The starting design was a helical minibinder of 93 residues, set against a DUF1311 domain-containing protein from Pinibacter. All structures and outcomes described here were predicted by computation, and none was measured.

Target sequence: MASKRIIVLSAIFYLSFVTLGQTRKVVDSFDIKYQECLDNGRHTFGCAKRYYSQMDSLVNFFYHTIYNSLDTTKQLDFKKDEVEWLNKRDKYFKKTYLSFKKDNPYQEPFTKPKGAEYDAMLMFDKNAKYVRDRVVALAKMLDKINRGTKS

Starting binder: PSLKEQIKAMIEELKALMDEIDDEIDELDENYDDDDEEAKAEKEQLQAMIAAIAMAIQQLKGMLENPNIPPEQVQAFLKQVEAMVKAFKEFLQ

In silico complex, binder last:
């Protein structure tokens, strides 16, 4: 399991990136899939939870891709920026969680909440969009780095 | 087949693989509780694979749109994507 996990990450990580300005289109493609899922109307909680997981995966990938492209001094600064963002993210997630709990004090939003699925969907939607904002910022940074590297 | 035909064929293979992975995630969601740590770890891996596939698709589409990319760079990237696809299919069994 661990060795397969390392191989998958390594394969992702060593994909050759030609500077094509296409990283934002990856986010757009998941936005489209999310909207199509919501438009179906049957599993909106599942739609939002899946979309959150996708944004969380992208933000981690873009962070690590950028981190490994930087020299040691810039790596330290970038890591400090990421820690600061994670702290802000955690405060935001606490806010949306408490908003859920205010209306649903005996439910948990992470596992199919009986009678509270809509409110849990809204929490995941908000959390995913918060993470998405960081994904877009990192995608822009990565595109800029790739243009500067391929002069 | 031409290089453009190879790119288009790889995009379609990647879309099909992404659909297979989406189906696997749906199956895990239906058969295991959200607090099952083994299923959760598997889904995290599958989501990482989807992200990599989505990135590969967009880069291949960019190559179709830019005729100035040297053919040897396109061929090298296609080989890397093929290796990734093979690794992902082996993971899925």

On the binder's first helix, Asp22, Asp26 and Asp29 formed salt bridges with target Arg50. The second helix lay across the target's hydrophobic Val26, Phe30, Phe61 and Phe62, and the third met its N-terminal stretch at Val8, Ile12 and Leu15. Each step made swaps in the best binder so far, called the template, and was judged against it.

Step 1 put phenylalanine in place of Gln59 on the second helix, and predicted affinity was far lower. The glutamine had only grazed the target loop around Phe17, and the variant could not be placed on the target with confidence. The ring may have been too bulky there.

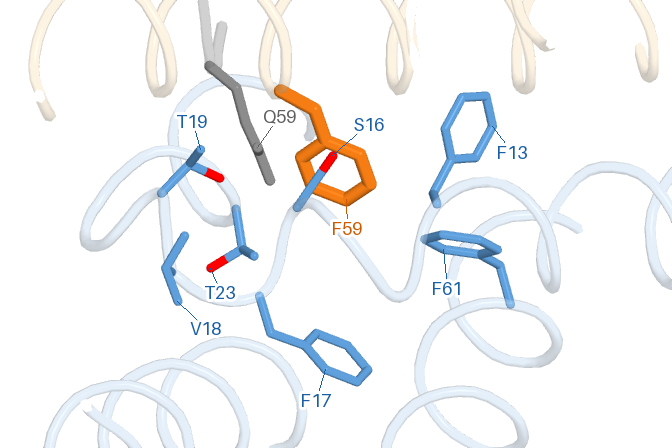
Binder position 59, with the old glutamine in gray, the new phenylalanine in orange, and target residues including Phe17 and Thr23 in blue. Dashes in these pictures mark polar contacts in a single prediction; some don't hold up in repeat predictions, and the text doesn't count them.

Aspartate in place of Phe91, on the third helix, was predicted to be neutral in step 2. The ring had held no steady contact and the aspartate merely brushed target Ile7. The template was unchanged.

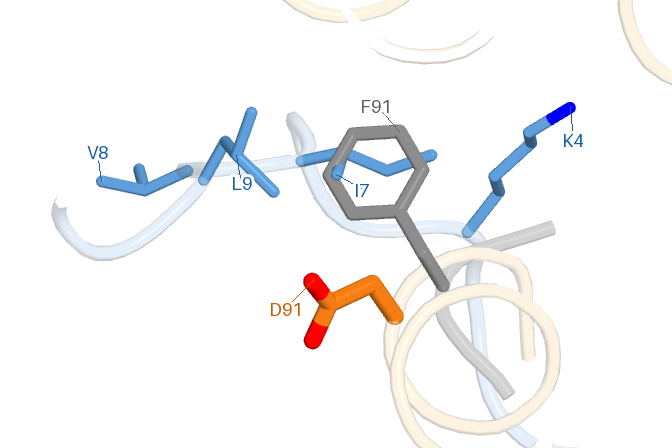
Aspartate in place of Phe91, near target Ile7 and Val8.

Step 3 combined phenylalanine in place of Met55 with isoleucine in place of Val74, and scored far above the template. On the second helix, Met55 had rested against target Val26 and Phe62, whereas the ring reached Thr19, Thr23, Phe61, Phe62 and Leu142. Binder Ala51 and Ala52 also gained packing, although Asp22 and Glu65 lost salt bridges. Position 74, on the third helix, made no lasting contact either way. Better filling of a hydrophobic pocket was thus the likely cause, but neither swap was tested alone. Both were carried forward.

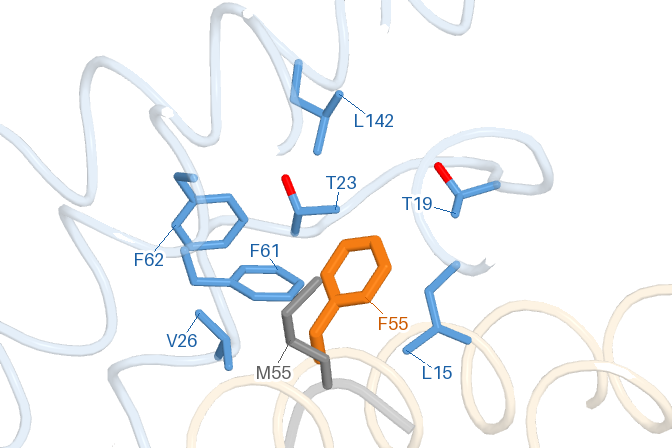
Phenylalanine in place of Met55, among target Thr23, Phe61, Phe62 and Leu142.

With glutamate in place of Asp26 in step 4, predicted binding was weaker. The first-helix aspartate had paired with target Arg50, while glutamate found no steady partner. Since the charge was the same, the extra length probably spoiled the geometry of the salt bridge.

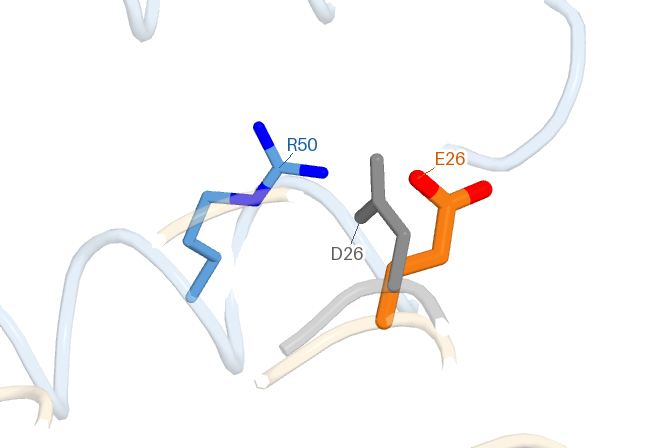
Glutamate in place of Asp26, beside target Arg50.

Histidine in place of Phe88, in step 5, was expected to enhance affinity greatly, and it entered the template. This third-helix phenylalanine had leaned on target Val8, whereas histidine only skimmed Leu9. A smaller, more polar ring may have suited the site, but the contacts did not explain so large a gain.

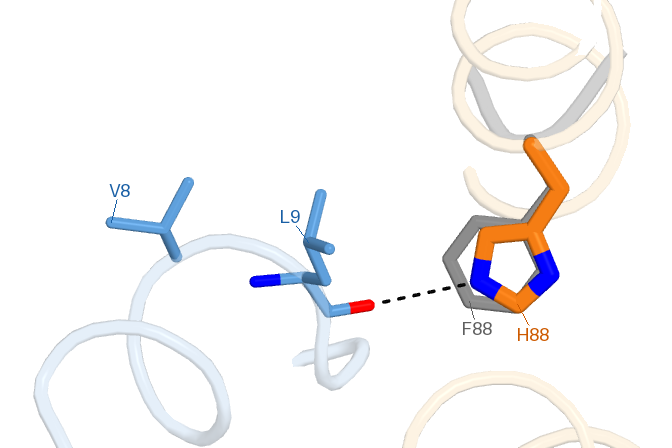
Histidine in place of Phe88, with target Val8 and Leu9.

Step 6 tried glutamine in place of Ala48 on the second helix and scored below the template. Alanine had hardly reached target Ser10 and Ser57. Glutamine pressed against Ser57, while target Leu20 traded binder Asn66 for Met63. The longer side chain perhaps nudged the helix out of its preferred seat.

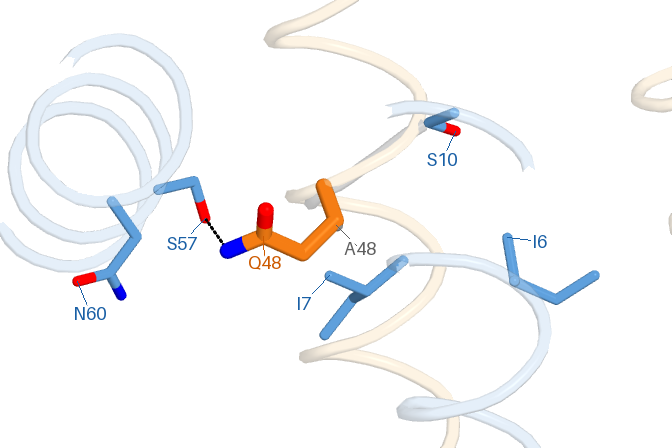
Glutamine in place of Ala48, near target Ser10 and Ser57.

In step 7, tryptophan in place of Phe77 and threonine in place of Gln80 made predicted binding far weaker. From the third helix, Phe77 had touched target Phe13 and Phe17, and Gln80 had lain against Phe13 and Tyr14, hydrogen bonding to the latter's backbone. No reliable pose emerged for the variant, and either swap could have disrupted this hold on the loop.

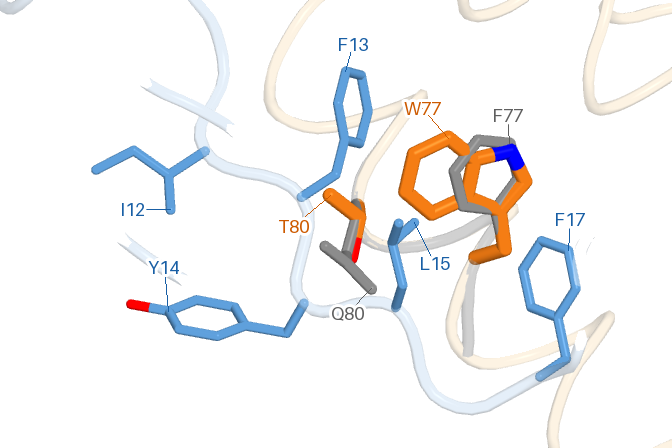
Tryptophan in place of Phe77 and threonine in place of Gln80, overlaid on the template's pose beside target Phe13, Tyr14 and Phe17.

Phenylalanine in place of Met84, further along that helix, was predicted to be deleterious in step 8. Its contact moved from target Ala11 to Ile12 while keeping Phe13. Some contacts appeared elsewhere, but binder Phe55 lost target Leu15. Flexible methionine may have fitted the loop better than a rigid ring.

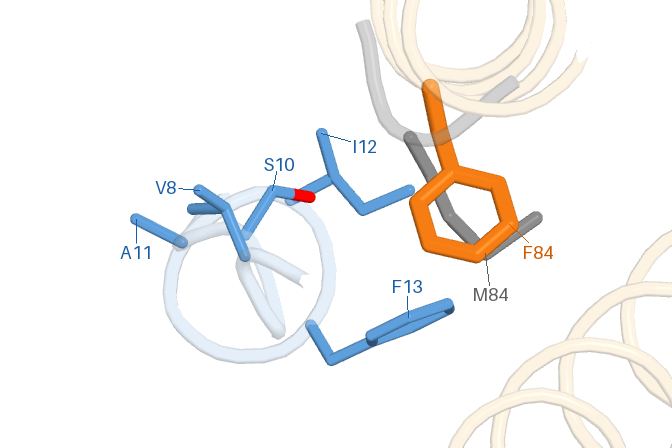
Phenylalanine in place of Met84, with target Ala11, Ile12 and Phe13.

Step 9 put leucine in place of Phe55, and predicted affinity was much lower. The ring had engaged target Phe13, Leu15, Thr23, Phe61, Phe62 and Leu142, but leucine reached only Val26 and Phe61. Binder Ala51 and Ala52 lost packing too. This single swap suggested that the pocket needed aromatic size and shape as well as hydrophobicity.

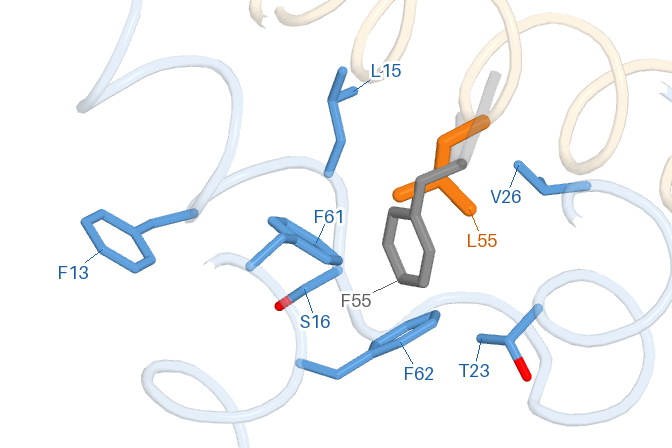
Leucine in place of Phe55, among target Phe13, Val26, Phe61 and Phe62.

Isoleucine in place of Gln47, on the second helix, was expected to reduce affinity in step 10. It kept the glutamine's contact with target Ser53 and added Gln54, while binder Asn66 lost target Leu20. The short, branched side chain may have sat poorly on this polar surface, though the contacts gave no clear reason.

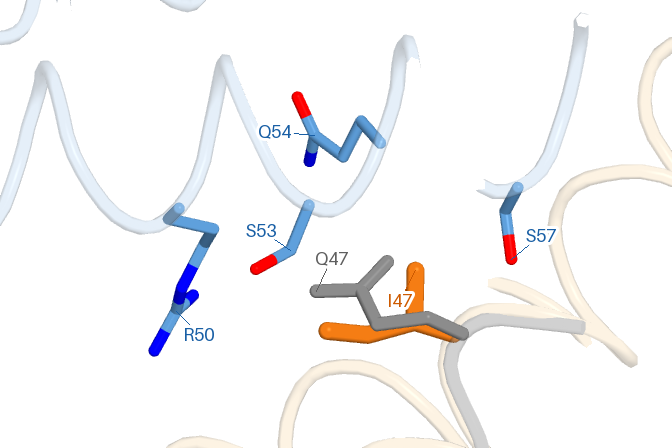
Isoleucine in place of Gln47, near target Ser53 and Gln54.

Step 11 put phenylalanine in place of Gln47 and scored above the template. Where glutamine had met only target Ser53, the ring spanned Arg50, Ser53 and Gln54. A flat aromatic face can lie along arginine and glutamine side chains, which plausibly outweighed the loss of binder Asp22's salt bridge to target Lys33. The swap was kept.

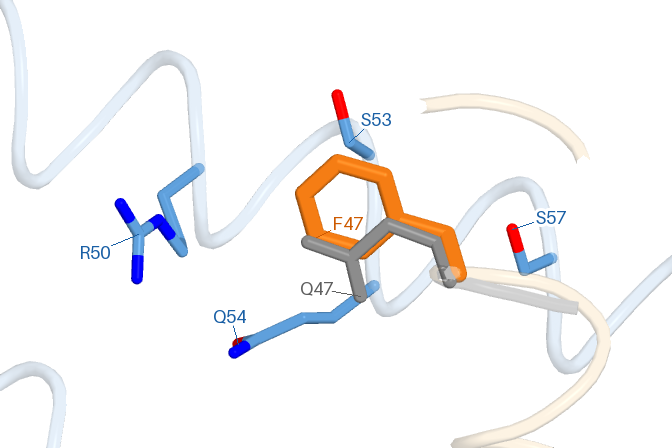
Phenylalanine in place of Gln47, near target Arg50, Ser53 and Gln54.

Tyrosine in place of Gln45 and serine in place of Gln58, both on the second helix, lowered predicted affinity in step 12. Tyrosine turned a glancing contact into packing against target Arg5, Val8 and Leu9. Serine, however, gave up the glutamine's hydrogen bond to the backbone of target Gln22 and its contact with Lys25 and Val26. That loss may have dominated, but the swaps were not separated.

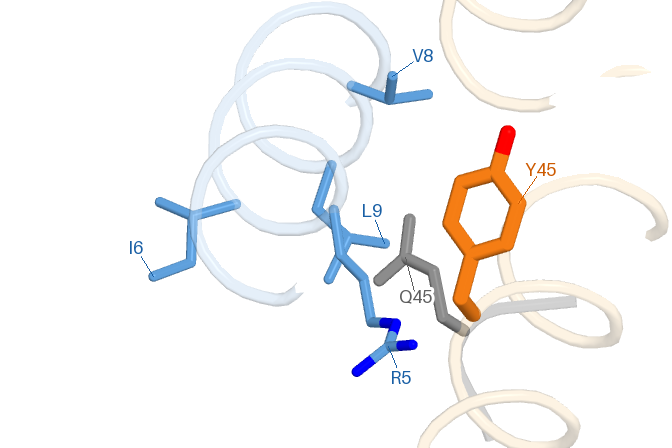
Tyrosine in place of Gln45, with target Arg5, Val8 and Leu9.

In step 13, tyrosine in place of Phe47 scored about level with the template, which kept phenylalanine. Both rings covered target Arg50, Ser53 and Gln54, suggesting that the ring mattered and the hydroxyl added little.

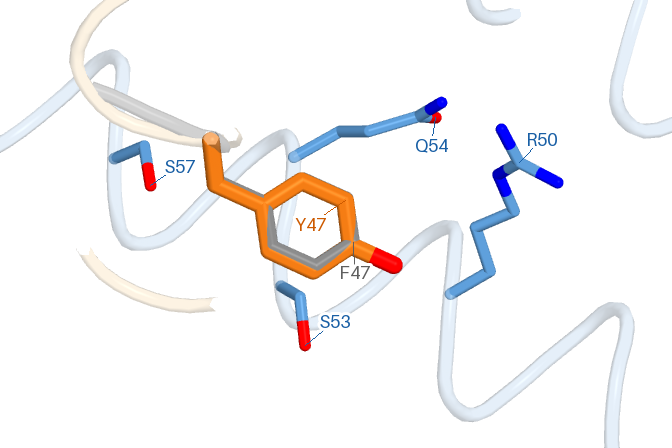
Tyrosine in place of Phe47, beside target Arg50, Ser53 and Gln54.

Step 14 paired arginine in place of Gln45 with tryptophan in place of Ala51, and was predicted to be strongly deleterious. Arginine lost even the glutamine's light touch on the target. Ala51 had nestled against target Ser57 and Leu58; tryptophan added Phe30, Phe61 and a hydrogen bond to Ser57. Yet the binder shifted, and its Phe55 lost target Phe13 and Phe61. The bulky indole probably pried that ring from its seat, although arginine may have contributed.

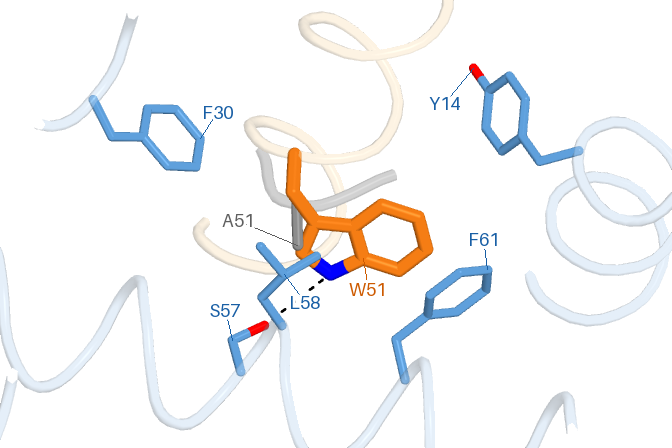
Tryptophan in place of Ala51, among target Phe30, Ser57, Leu58 and Phe61.

Asparagine in place of Lys40 left predicted binding about the same in step 15 and was not adopted. Neither residue engaged the target steadily from this part of the second helix.

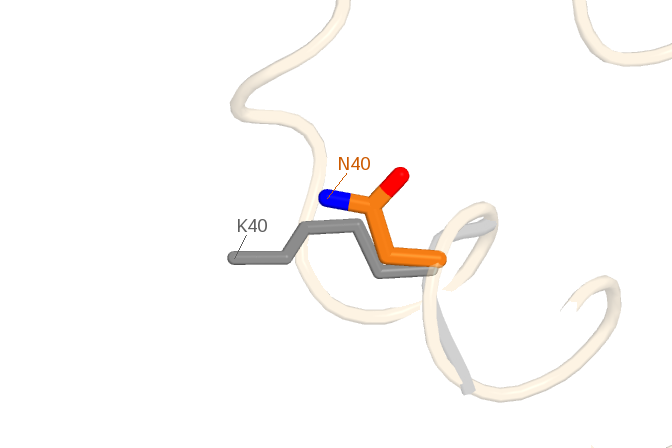
Asparagine in place of Lys40, with no target residue near enough to draw.

Step 16 introduced valine in place of Ile69 and serine in place of Ala83, together predicted to be neutral. In a binder loop, position 69 exchanged target Leu20 for Phe17, another hydrophobic partner. On the third helix, position 83 lost only a faint contact with target Ile12. Neither swap was kept.

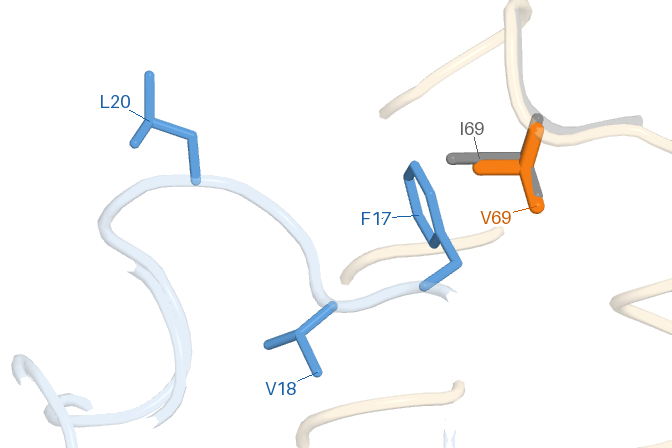
Valine in place of Ile69, near target Phe17 and Leu20.

With isoleucine in place of Glu42 in step 17, predicted affinity was essentially unchanged, so the template stood. The second-helix glutamate had formed a salt bridge with target Arg5, whereas isoleucine had no steady partner. That bridge apparently contributed little.

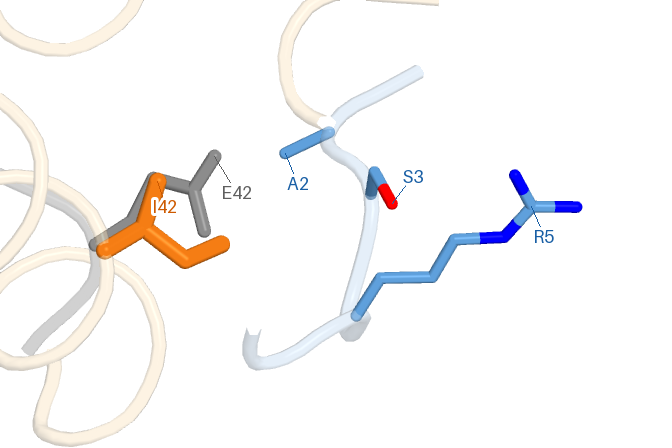
Isoleucine in place of Glu42, near target Ser3 and Arg5.

The best design was the template from step 11, which scored far above the start and had a confidently predicted interface. It carried Phe47, Phe55, Ile74 and His88.

Final binder: PSLKEQIKAMIEELKALMDEIDDEIDELDENYDDDDEEAKAEKEQLFAMIAAIAFAIQQLKGMLENPNIPPEQIQAFLKQVEAMVKAHKEFLQ

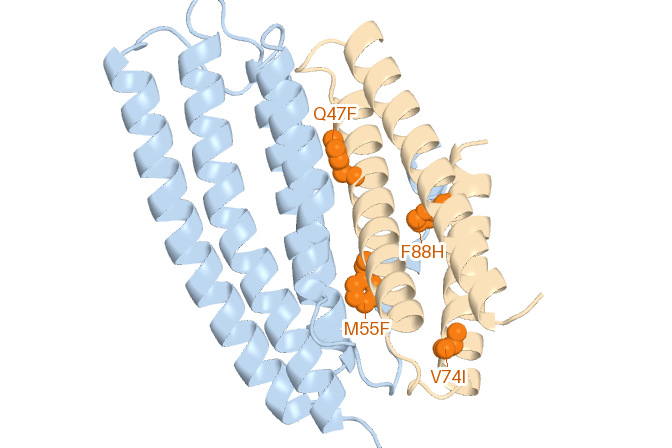
The final complex, with the target pale blue, the binder pale orange and the side chains that differ from the start as orange spheres.

Against this target, the predictions favored an interface centered on the binder's second helix. They preferred phenylalanine at 55, in the pocket lined by target Phe13, Phe61, Phe62 and Leu142, and phenylalanine or tyrosine at 47, across target Arg50, Ser53 and Gln54. On the flanking helices they favored aspartate at 26 to pair with target Arg50, flexible methionine at 84 against target Phe13 and, for unclear reasons, histidine at 88.

The predictions argued against a larger side chain at binder positions 48 and 59, and probably at 51. On the evidence of paired swaps, they also favored keeping Gln58, Phe77 and Gln80, while positions 40, 42, 69, 83 and 91 tolerated the changes tried. Above all, they disfavored swaps that loosened the seating of Phe55, even when new contacts appeared elsewhere.